# Fitting a helical minibinder to bleomycin resistance protein

This site on the bacterial bleomycin resistance protein posed a mixed chemical problem. Its strands carried hydrophobic side chains, while the neighbouring loops presented aspartates, arginines, a methionine and a tyrosine. A binder had to cover the greasy surface while compensating any polar groups that it took away from water.

Target sequence: MANLYRITPFMHVPDFEKALWFFTDVLGFELYFRTPNYAYVRREQAAFRILENMGDDGAPPGNRRFCYYIDVEDVDAIAEELAPKAPLLNDGDIYGPIDQMYGQRELMVVAPDGNLLVFGQDISKR

Starting binder, 92 residues: MRYRFVRRFLRRMLRLGYRLLDTRRGRREFRRELKREFRRTRREIRDREEKRQLKEAFDQVYKQLKRVIGKDGRQARMVLNQLRMLINYFRR

The two are predicted to dock like this:
């Protein structure tokens, strides 16, 4: 029997409330649990732990601009869902979907904290 | 190794990307260098398939670059991430 069933990456963010809004109101994730500076958000099988990190002690804020890849069955459906949300983001923060040479069809979204989220659909068998 | 010219092109562009993509002036310079390096690299390639792959890689990077060229640079990592993925793709 499998014991490991999910990875839930920490996303360190400089503005916790903005990040939570982004995940819930823009990306449609559900808030399962929060404290004043920590949240667990999930949508279907994808989940994140949002943790406030304002860059104390000379360290820069946030994760220093990570990329998080979310595998999806239908990236065009995600793009259609997010299209009316584009005015809520900065111009150019949503791009795609695009067919990459490495066999993935990708929709790229820059989060408010500067992290890159990639929604990727495997098309290597096409 | 096959595709060594394509990988060399992509690695050069990745190094330039880390230096140039932070500023608007740098992004414009990166676009110029991308086109210059593409033409230079293409002239060196004899293998027909490698030429085709170079063109496709260039077109994808150029399309991605257009998203950031006139913006505030937040989207620069789209280009950097793509370059790293492409370099890895051409290793095998």
């Amino acid at each position: 029997m499998a014991n490991l069933y999910r990875i839930t990456p920490f996303m360190h963010v400089p503005d916790f409330e903005k990040a939570l809004w982004f995940f819930t109101d823009v990306l449609g994730f559900e808030l399962y649990f929060r404290t004043p500076n920590y949240a667990y958000v999930r949508r279907e099988q994808a989940a994140f732990r949002i943790l406030e990190n304002m860059g104390d002690d000379g360290a820069p804020p946030g994760n220093r601009r990570f990329c998080y890849y979310i595998d999806v069955e239908d990236v065009d459906a995600i793009a259609e869902e997010l299209a009316p949300k584009a005015p809520l983001l900065n111009d150019g923060d949503i791009y795609g979907p695009i067919d990459q040479m490495y066999g993935q069809r990708e929709l790229m979204v820059v989060a408010p904290d500067g992290n890159l989220l990639v929604f990727g659909q495997d098309i290597s068998k096409r | 190794m096959r595709y060594r010219f394509v990988r060399r092109f992509l690695r050069r562009m990745l190094r330039l990307g880390y230096r140039l993509l932070d500023t608007r002036r740098g992004r414009r310079e990166f676009r110029r260098e991308l086109k210059r390096e593409f033409r230079r690299t293409r002239r060196e390639i004899r293998d027909r398939e490698e030429k085709r792959q170079l063109k496709e890689a260039f077109d994808q990077v150029y399309k991605q670059l257009k998203r950031v060229i006139g913006k505030d640079g937040r989207q620069a990592r789209m280009v950097l991430n793509q370059l790293r993925m492409l370099i890895n793709y051409f290793r095998r």

All structures were computed, and computation rather than experiment decided whether a change strengthened, weakened or maintained binding. Each design was built from and compared with the best one so far, called the reference. Below, target residues are labelled as such, and all others belong to the binder.

## The acidic loop and its neighbours

The design p.Arg74Val + p.Leu86Glu was predicted to impair binding severely. On helix 4, Arg74 had formed a salt bridge with target Asp93 and hydrogen bonds to the target backbone, while Leu86 had rested against target Met101. The variant could not be placed reliably. Losing the bridge and bringing a charge beside methionine were both plausible costs.

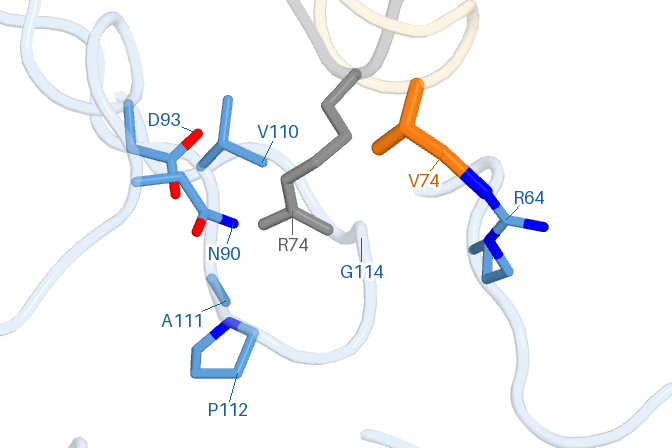
Position 74 in p.Arg74Val, with the old side chain gray, the new one orange, and target residues including Asp93 and Val110 blue. Dashes in these pictures mark polar contacts in a single prediction; the text goes by what most predictions agree on, which may be fewer bonds.

With p.Gln64Leu + p.Lys71His, predicted affinity was higher, and this design became the reference. Leu64 on helix 3 kept glutamine's contact with target Tyr95 but lost that with target Met108. In the following loop, His71 replaced a salt bridge to target Asp91 with a hydrogen bond to its backbone, and also touched target Gly92. Leucine may have suited the aromatic ring better, but either change could have supplied the gain.

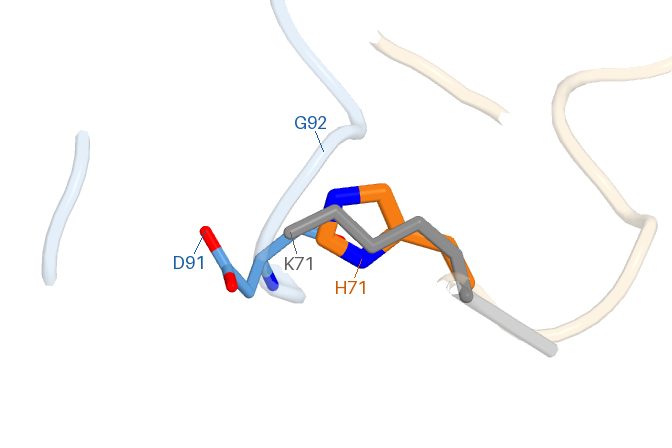
The change p.Lys71His beside target Asp91 and Gly92.

The combination p.Gln60Phe + p.Arg74Ser + p.Tyr89Trp was predicted to diminish binding. Phe60 on helix 3 lay along target residues 98–101 but could not reproduce glutamine's hydrogen bonds to their backbone. Ser74 lost the salt bridge, while Trp89 on helix 4 kept tyrosine's partners. Broader packing apparently did not repay the polar losses.

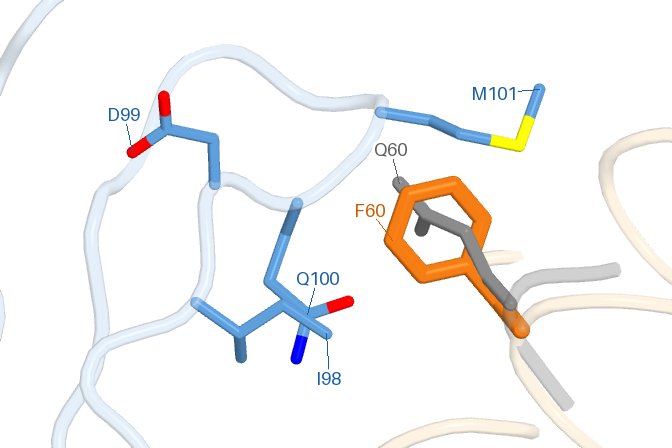
The change p.Gln60Phe with target Ile98, Asp99, Gln100 and Met101.

By the model, p.Arg67Lys + p.Arg74Gln + p.Met85Leu was less likely to bind. Lys67 on helix 3 lost arginine's hold on target Ile94 and Tyr95 despite keeping its charge, and Gln74 only grazed the acidic loop. The binder shifted, with position 85 moving from target Tyr102 to target Met108 and Leu116.

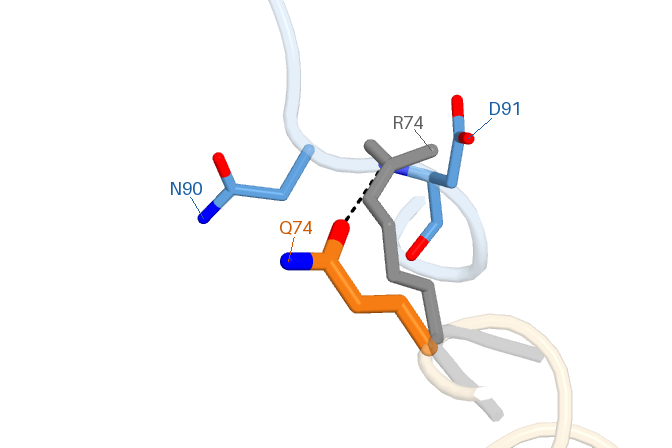
The change p.Arg74Gln near target Asn90 and Asp91, with the old binder overlaid on the new pose.

## Along the strands and target Met101

Predicted affinity was essentially unchanged by p.Tyr18Leu + p.Glu56Arg + p.Gln60Asn, so the reference stayed. Leu18 on helix 1 let go of target Arg65, and Arg56, like glutamate, leaned on target Met101. Asn60 traded hydrogen bonds to the backbone of target Asp99 and Met101 for one to target Gln100, suggesting that a shorter amide could still serve.

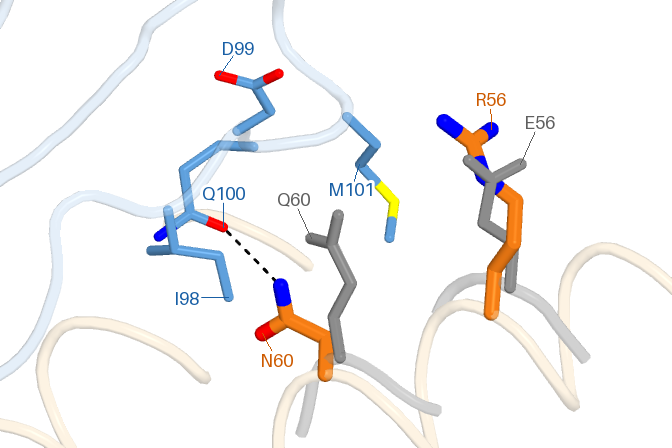
The changes p.Gln60Asn and p.Glu56Arg near target Gln100 and Met101.

For p.Gln60Met + p.Leu64Val, predicted affinity was lower. Met60 added contact with target Ile98 but, like phenylalanine, forfeited the backbone hydrogen bonds. Val64 still met target Tyr95, although its β-branched side chain generally suits a helix less well than leucine. Either effect could have mattered.

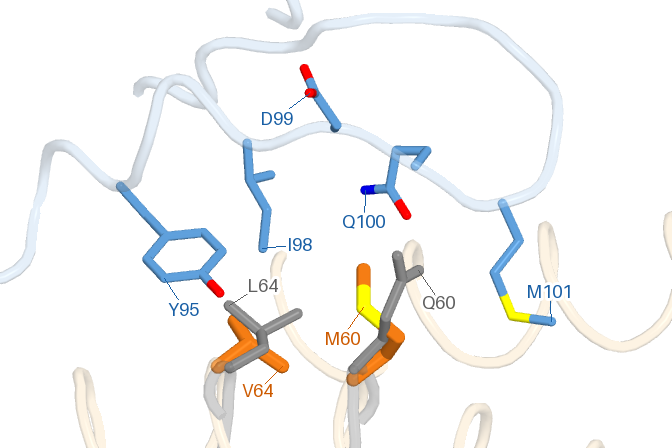
The changes p.Gln60Met and p.Leu64Val with target Tyr95, Ile98 and Met101.

The helix 4 pair p.Arg77Asn + p.Met78Phe was predicted to impair binding. Asn77 retained arginine's partners. Phe78 left target Asp93, kept target Tyr95 and Met108, and reached target Val109, Val110 and Leu116. Despite this wider reach, a rigid ring may have fitted the strands less comfortably than flexible methionine.

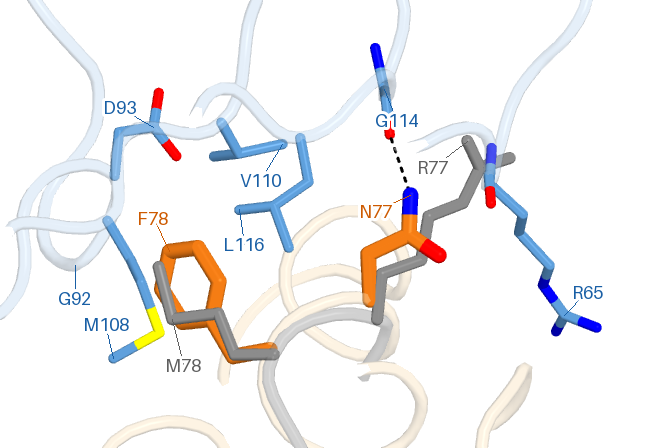
The changes p.Met78Phe and p.Arg77Asn with target Arg65, Met108, Val110 and Leu116.

The design p.Ala57Ile + p.Leu64Gln was less likely to bind, by the model. Ile57 made firmer contact with target Met101 than alanine had, and Gln64 stayed against target Tyr95. The contacts did not explain the decline, though it was consistent with a preference for leucine at 64.

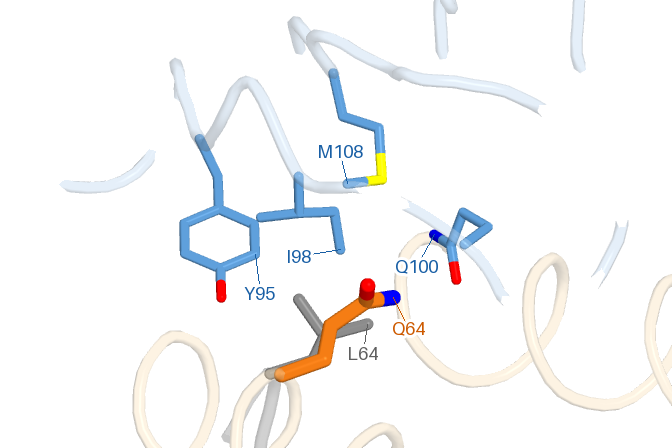
The change p.Leu64Gln with target Tyr95, Ile98 and Met108.

Predicted affinity was far lower for p.Glu56Trp + p.Ala57Val + p.Tyr89Gly, and no dependable complex emerged. All three original residues had bordered target Met101, with Tyr89 also covering target Tyr102. Glycine removed that aromatic cover and may have loosened helix 4, while the larger residues on helix 3 may have crowded the target loop.

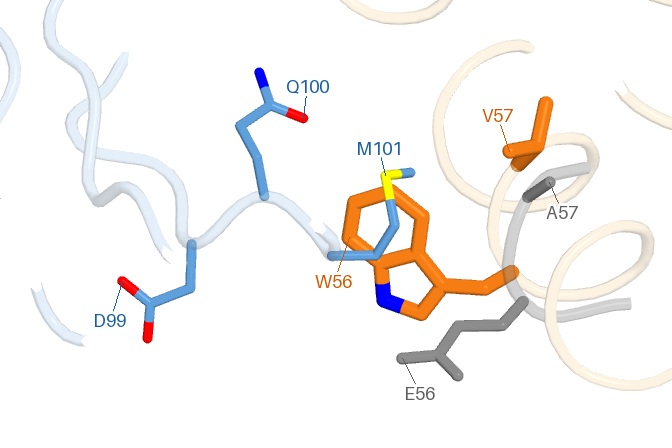
The changes p.Glu56Trp and p.Ala57Val with target Asp99, Gln100 and Met101.

The set p.Gln60Met + p.Arg74Trp + p.Met78Leu was predicted to diminish binding greatly. Without a trustworthy bound arrangement, only the old contacts offered clues. The design removed both the amide that had bonded to the target backbone and the charge paired with target Asp93, and it reshaped the side chain lying on target Tyr95 and Met108.

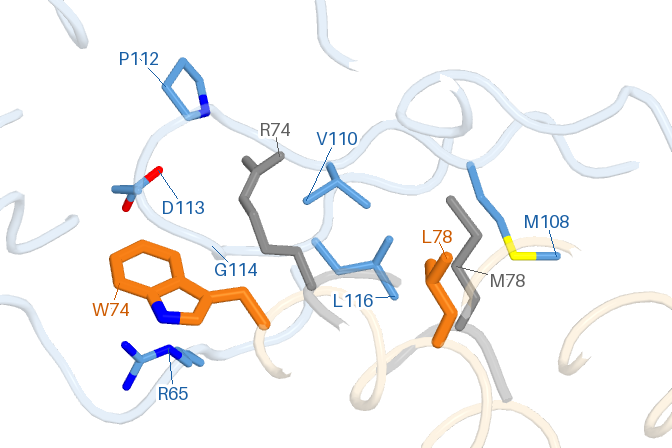
The changes p.Arg74Trp and p.Met78Leu with target Met108, Val110 and Leu116.

## Helix 4 and the charged loops

The design p.Gly73Ser + p.Arg77Asn + p.Asn88Tyr was predicted to boost binding and became the reference. Ser73 used its backbone to hydrogen-bond to target Arg65, where glycine had made no lasting contact. Asn77 added a bond to the backbone of target Phe66 and removed a positive charge beside target Arg65, possibly easing repulsion. Position 88 remained out of contact. Since Asn77 was compatible with a gain here, Phe78 looked the likelier liability in their earlier pairing.

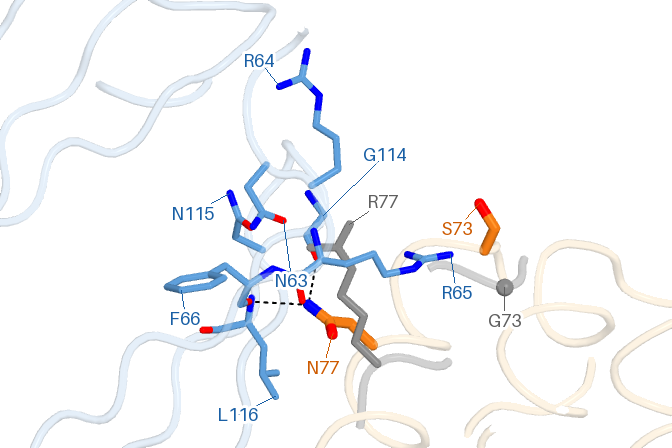
The changes p.Arg77Asn and p.Gly73Ser with target Arg64, Arg65, Phe66 and Gly114.

With p.Arg67Glu + p.His71Asp, predicted affinity was lower. In the reference, Arg67 now formed a salt bridge with target Asp91, which His71 also touched. Glu67 kept only the contact with target Tyr95, and Asp71 disengaged. The acidic loop probably repelled the new carboxylates.

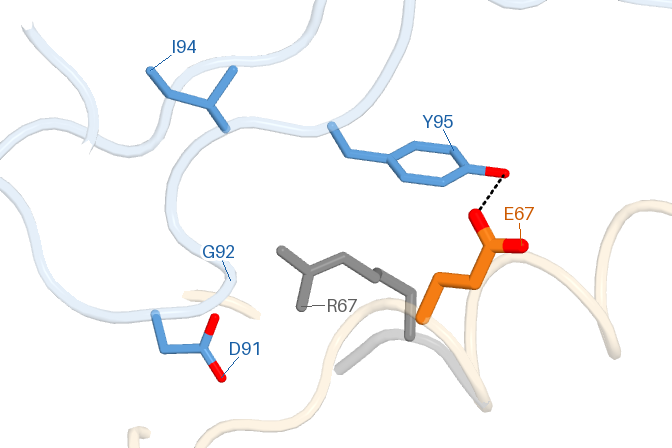
The change p.Arg67Glu with target Asp91 and Tyr95.

The model rated p.Arg74Met + p.Met78Phe less likely to bind. Met74 preserved contact with target Val110 but lost the bridge to target Asp93 and the bond to the backbone of target Ala111. Phe78 again spread across the strands. Hydrophobic contact seemed an inadequate substitute for arginine's polar bonds, although the ring may have shared the blame.

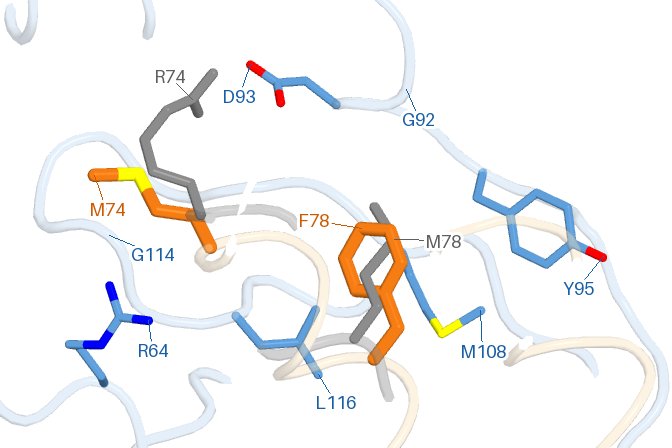
The changes p.Met78Phe and p.Arg74Met with target Asp93, Tyr95 and Met108.

The pair p.Leu64Pro + p.Phe90Asn was predicted to impair binding sharply. Pro64 still touched target Tyr95, but proline lacks the backbone NH that a helix needs and probably strained helix 3. Near the end of helix 4, the small, polar Asn90 lost phenylalanine's contact with target Met101.

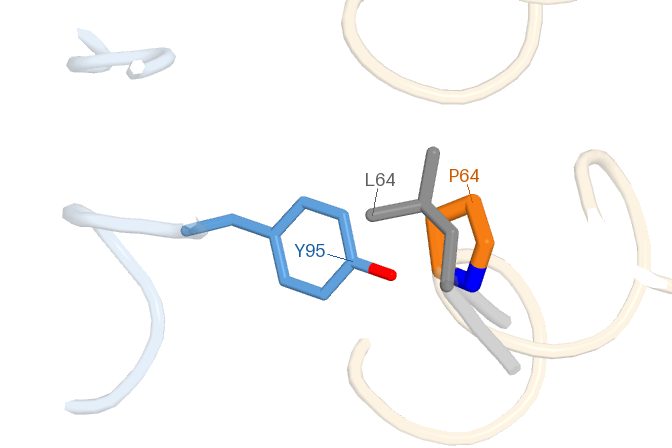
The change p.Leu64Pro beside target Tyr95.

For p.Ala57Gln + p.Asn77Ser + p.Arg84Val, predicted affinity was much lower. Ser77 lost asparagine's bonds to the backbone of target Phe66 and Gly114, perhaps because it was too short. Positions 57 and 84 had only brushed the target, but their changes could not be cleared: nearby on helix 3, Glu56 lost target Met101 and Gln60 lost its bond to target Asp99.

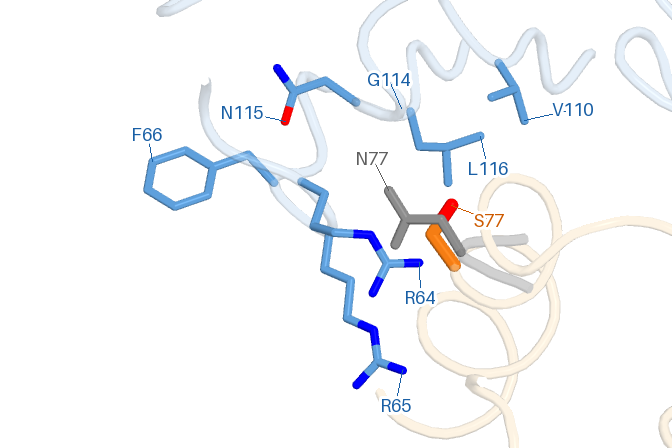
The change p.Asn77Ser with target Arg65, Phe66, Gly114 and Leu116.

The design p.Asp72Tyr + p.Leu86Ile was far less likely to bind, by the model. In the loop before helix 4, Tyr72 gave up aspartate's hydrogen bond to target Asn90, though it also removed a like charge near target Asp93. Ile86 kept leucine's partners, target Met101 and Tyr102, while Asn77 lost its bond to target Gly114. These mixed shifts did not readily explain so large a drop.

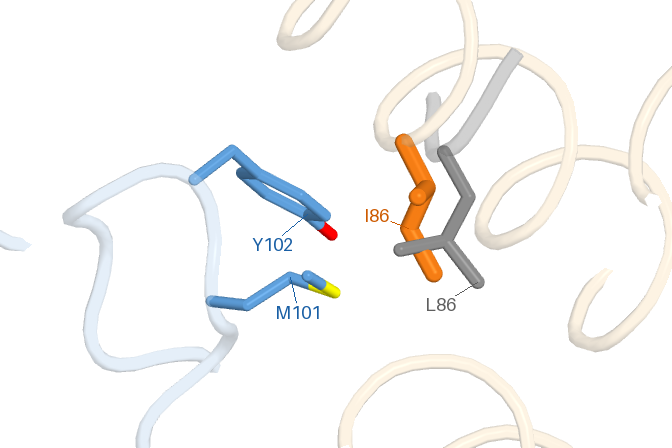
The change p.Leu86Ile beside target Met101 and Tyr102.

## The interface rim and the binder's outer surface

The pair p.Arg46Glu + p.Arg67His was predicted to improve binding and was carried forward as the reference. His67 exchanged the salt bridge to target Asp91 for close contact with target Gly92 and a hydrogen bond to its backbone, while staying against target Tyr95. Elsewhere, Leu64 reached target Met108. The compact ring may have suited this loop, but an indirect effect of Glu46, a loop residue outside the interface, remained possible.

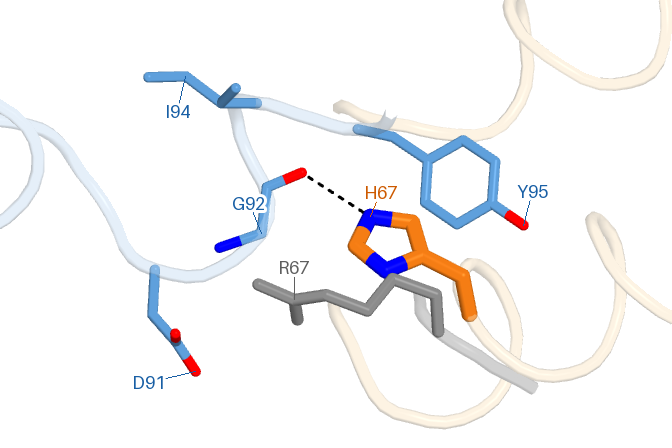
The change p.Arg67His with target Asp91, Gly92 and Tyr95.

The charge swap p.Glu37Arg + p.Arg40Glu left predicted affinity about the same and was not kept. Neither helix 2 position engaged the target before or after, and the net charge was conserved.

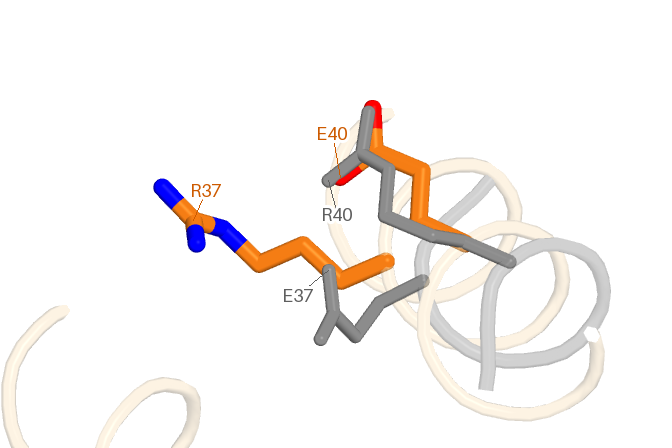
The changes p.Glu37Arg and p.Arg40Glu, with no target residue near enough to draw.

The set p.Lys63Val + p.Arg74Glu + p.Asn77Met was predicted to diminish binding. Val63 on helix 3 lost lysine's contact with target Ile98. Glu74 disengaged, plausibly repelled by target Asp93. Met77 still lay against target Arg65 and Leu116 but lacked asparagine's bonds to the backbone of target Arg64 and Phe66.

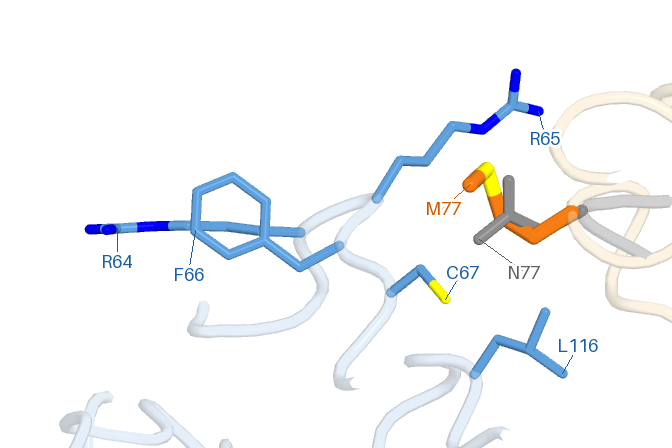
The change p.Asn77Met with target Arg64, Arg65, Phe66 and Leu116.

## The interface as a whole

The best design carried p.Arg46Glu + p.Gln64Leu + p.Arg67His + p.Lys71His + p.Gly73Ser + p.Arg77Asn + p.Asn88Tyr, and its predicted affinity was far higher than that of the starting binder.

Final sequence: MRYRFVRRFLRRMLRLGYRLLDTRRGRREFRRELKREFRRTRREIEDREEKRQLKEAFDQVYKLLKHVIGHDSRQANMVLNQLRMLIYYFRR

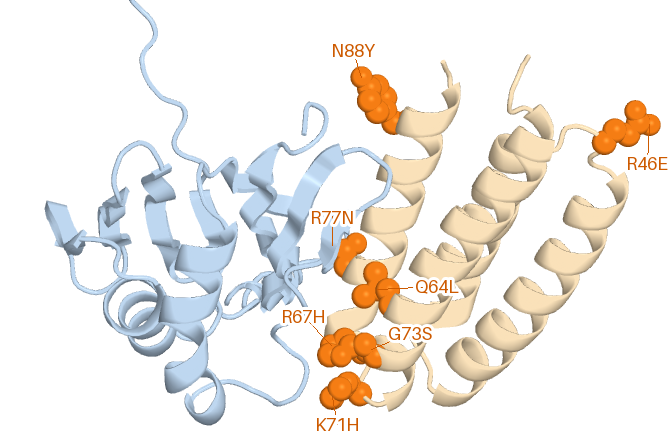
The final complex, with the target pale blue, the binder pale orange, and side chains that differ from the start as orange spheres.

Because changes always came in groups, preferences at single positions remained inferences. Around the charged loops, the predictions favored Arg74 opposite target Asp93: every design that replaced it fared worse. They also favored compact hydrogen-bonding residues, with histidines at 67 and 71 by target Asp91 and Gly92, and Ser73 and Asn77 by the target's arginine-bearing loop.

Across the rest of the site, the predictions favored an amide at 60, Leu64 and flexible Met78 over target Tyr95 and Met108, and the retained hydrophobic cluster of Met85, Leu86, Tyr89 and Phe90 around target Met101 and Tyr102. They disfavored acidic residues at 67, 71, 74 or 86, proline or glycine in place of helical contact residues, and hydrophobic bulk gained at the expense of hydrogen bonds.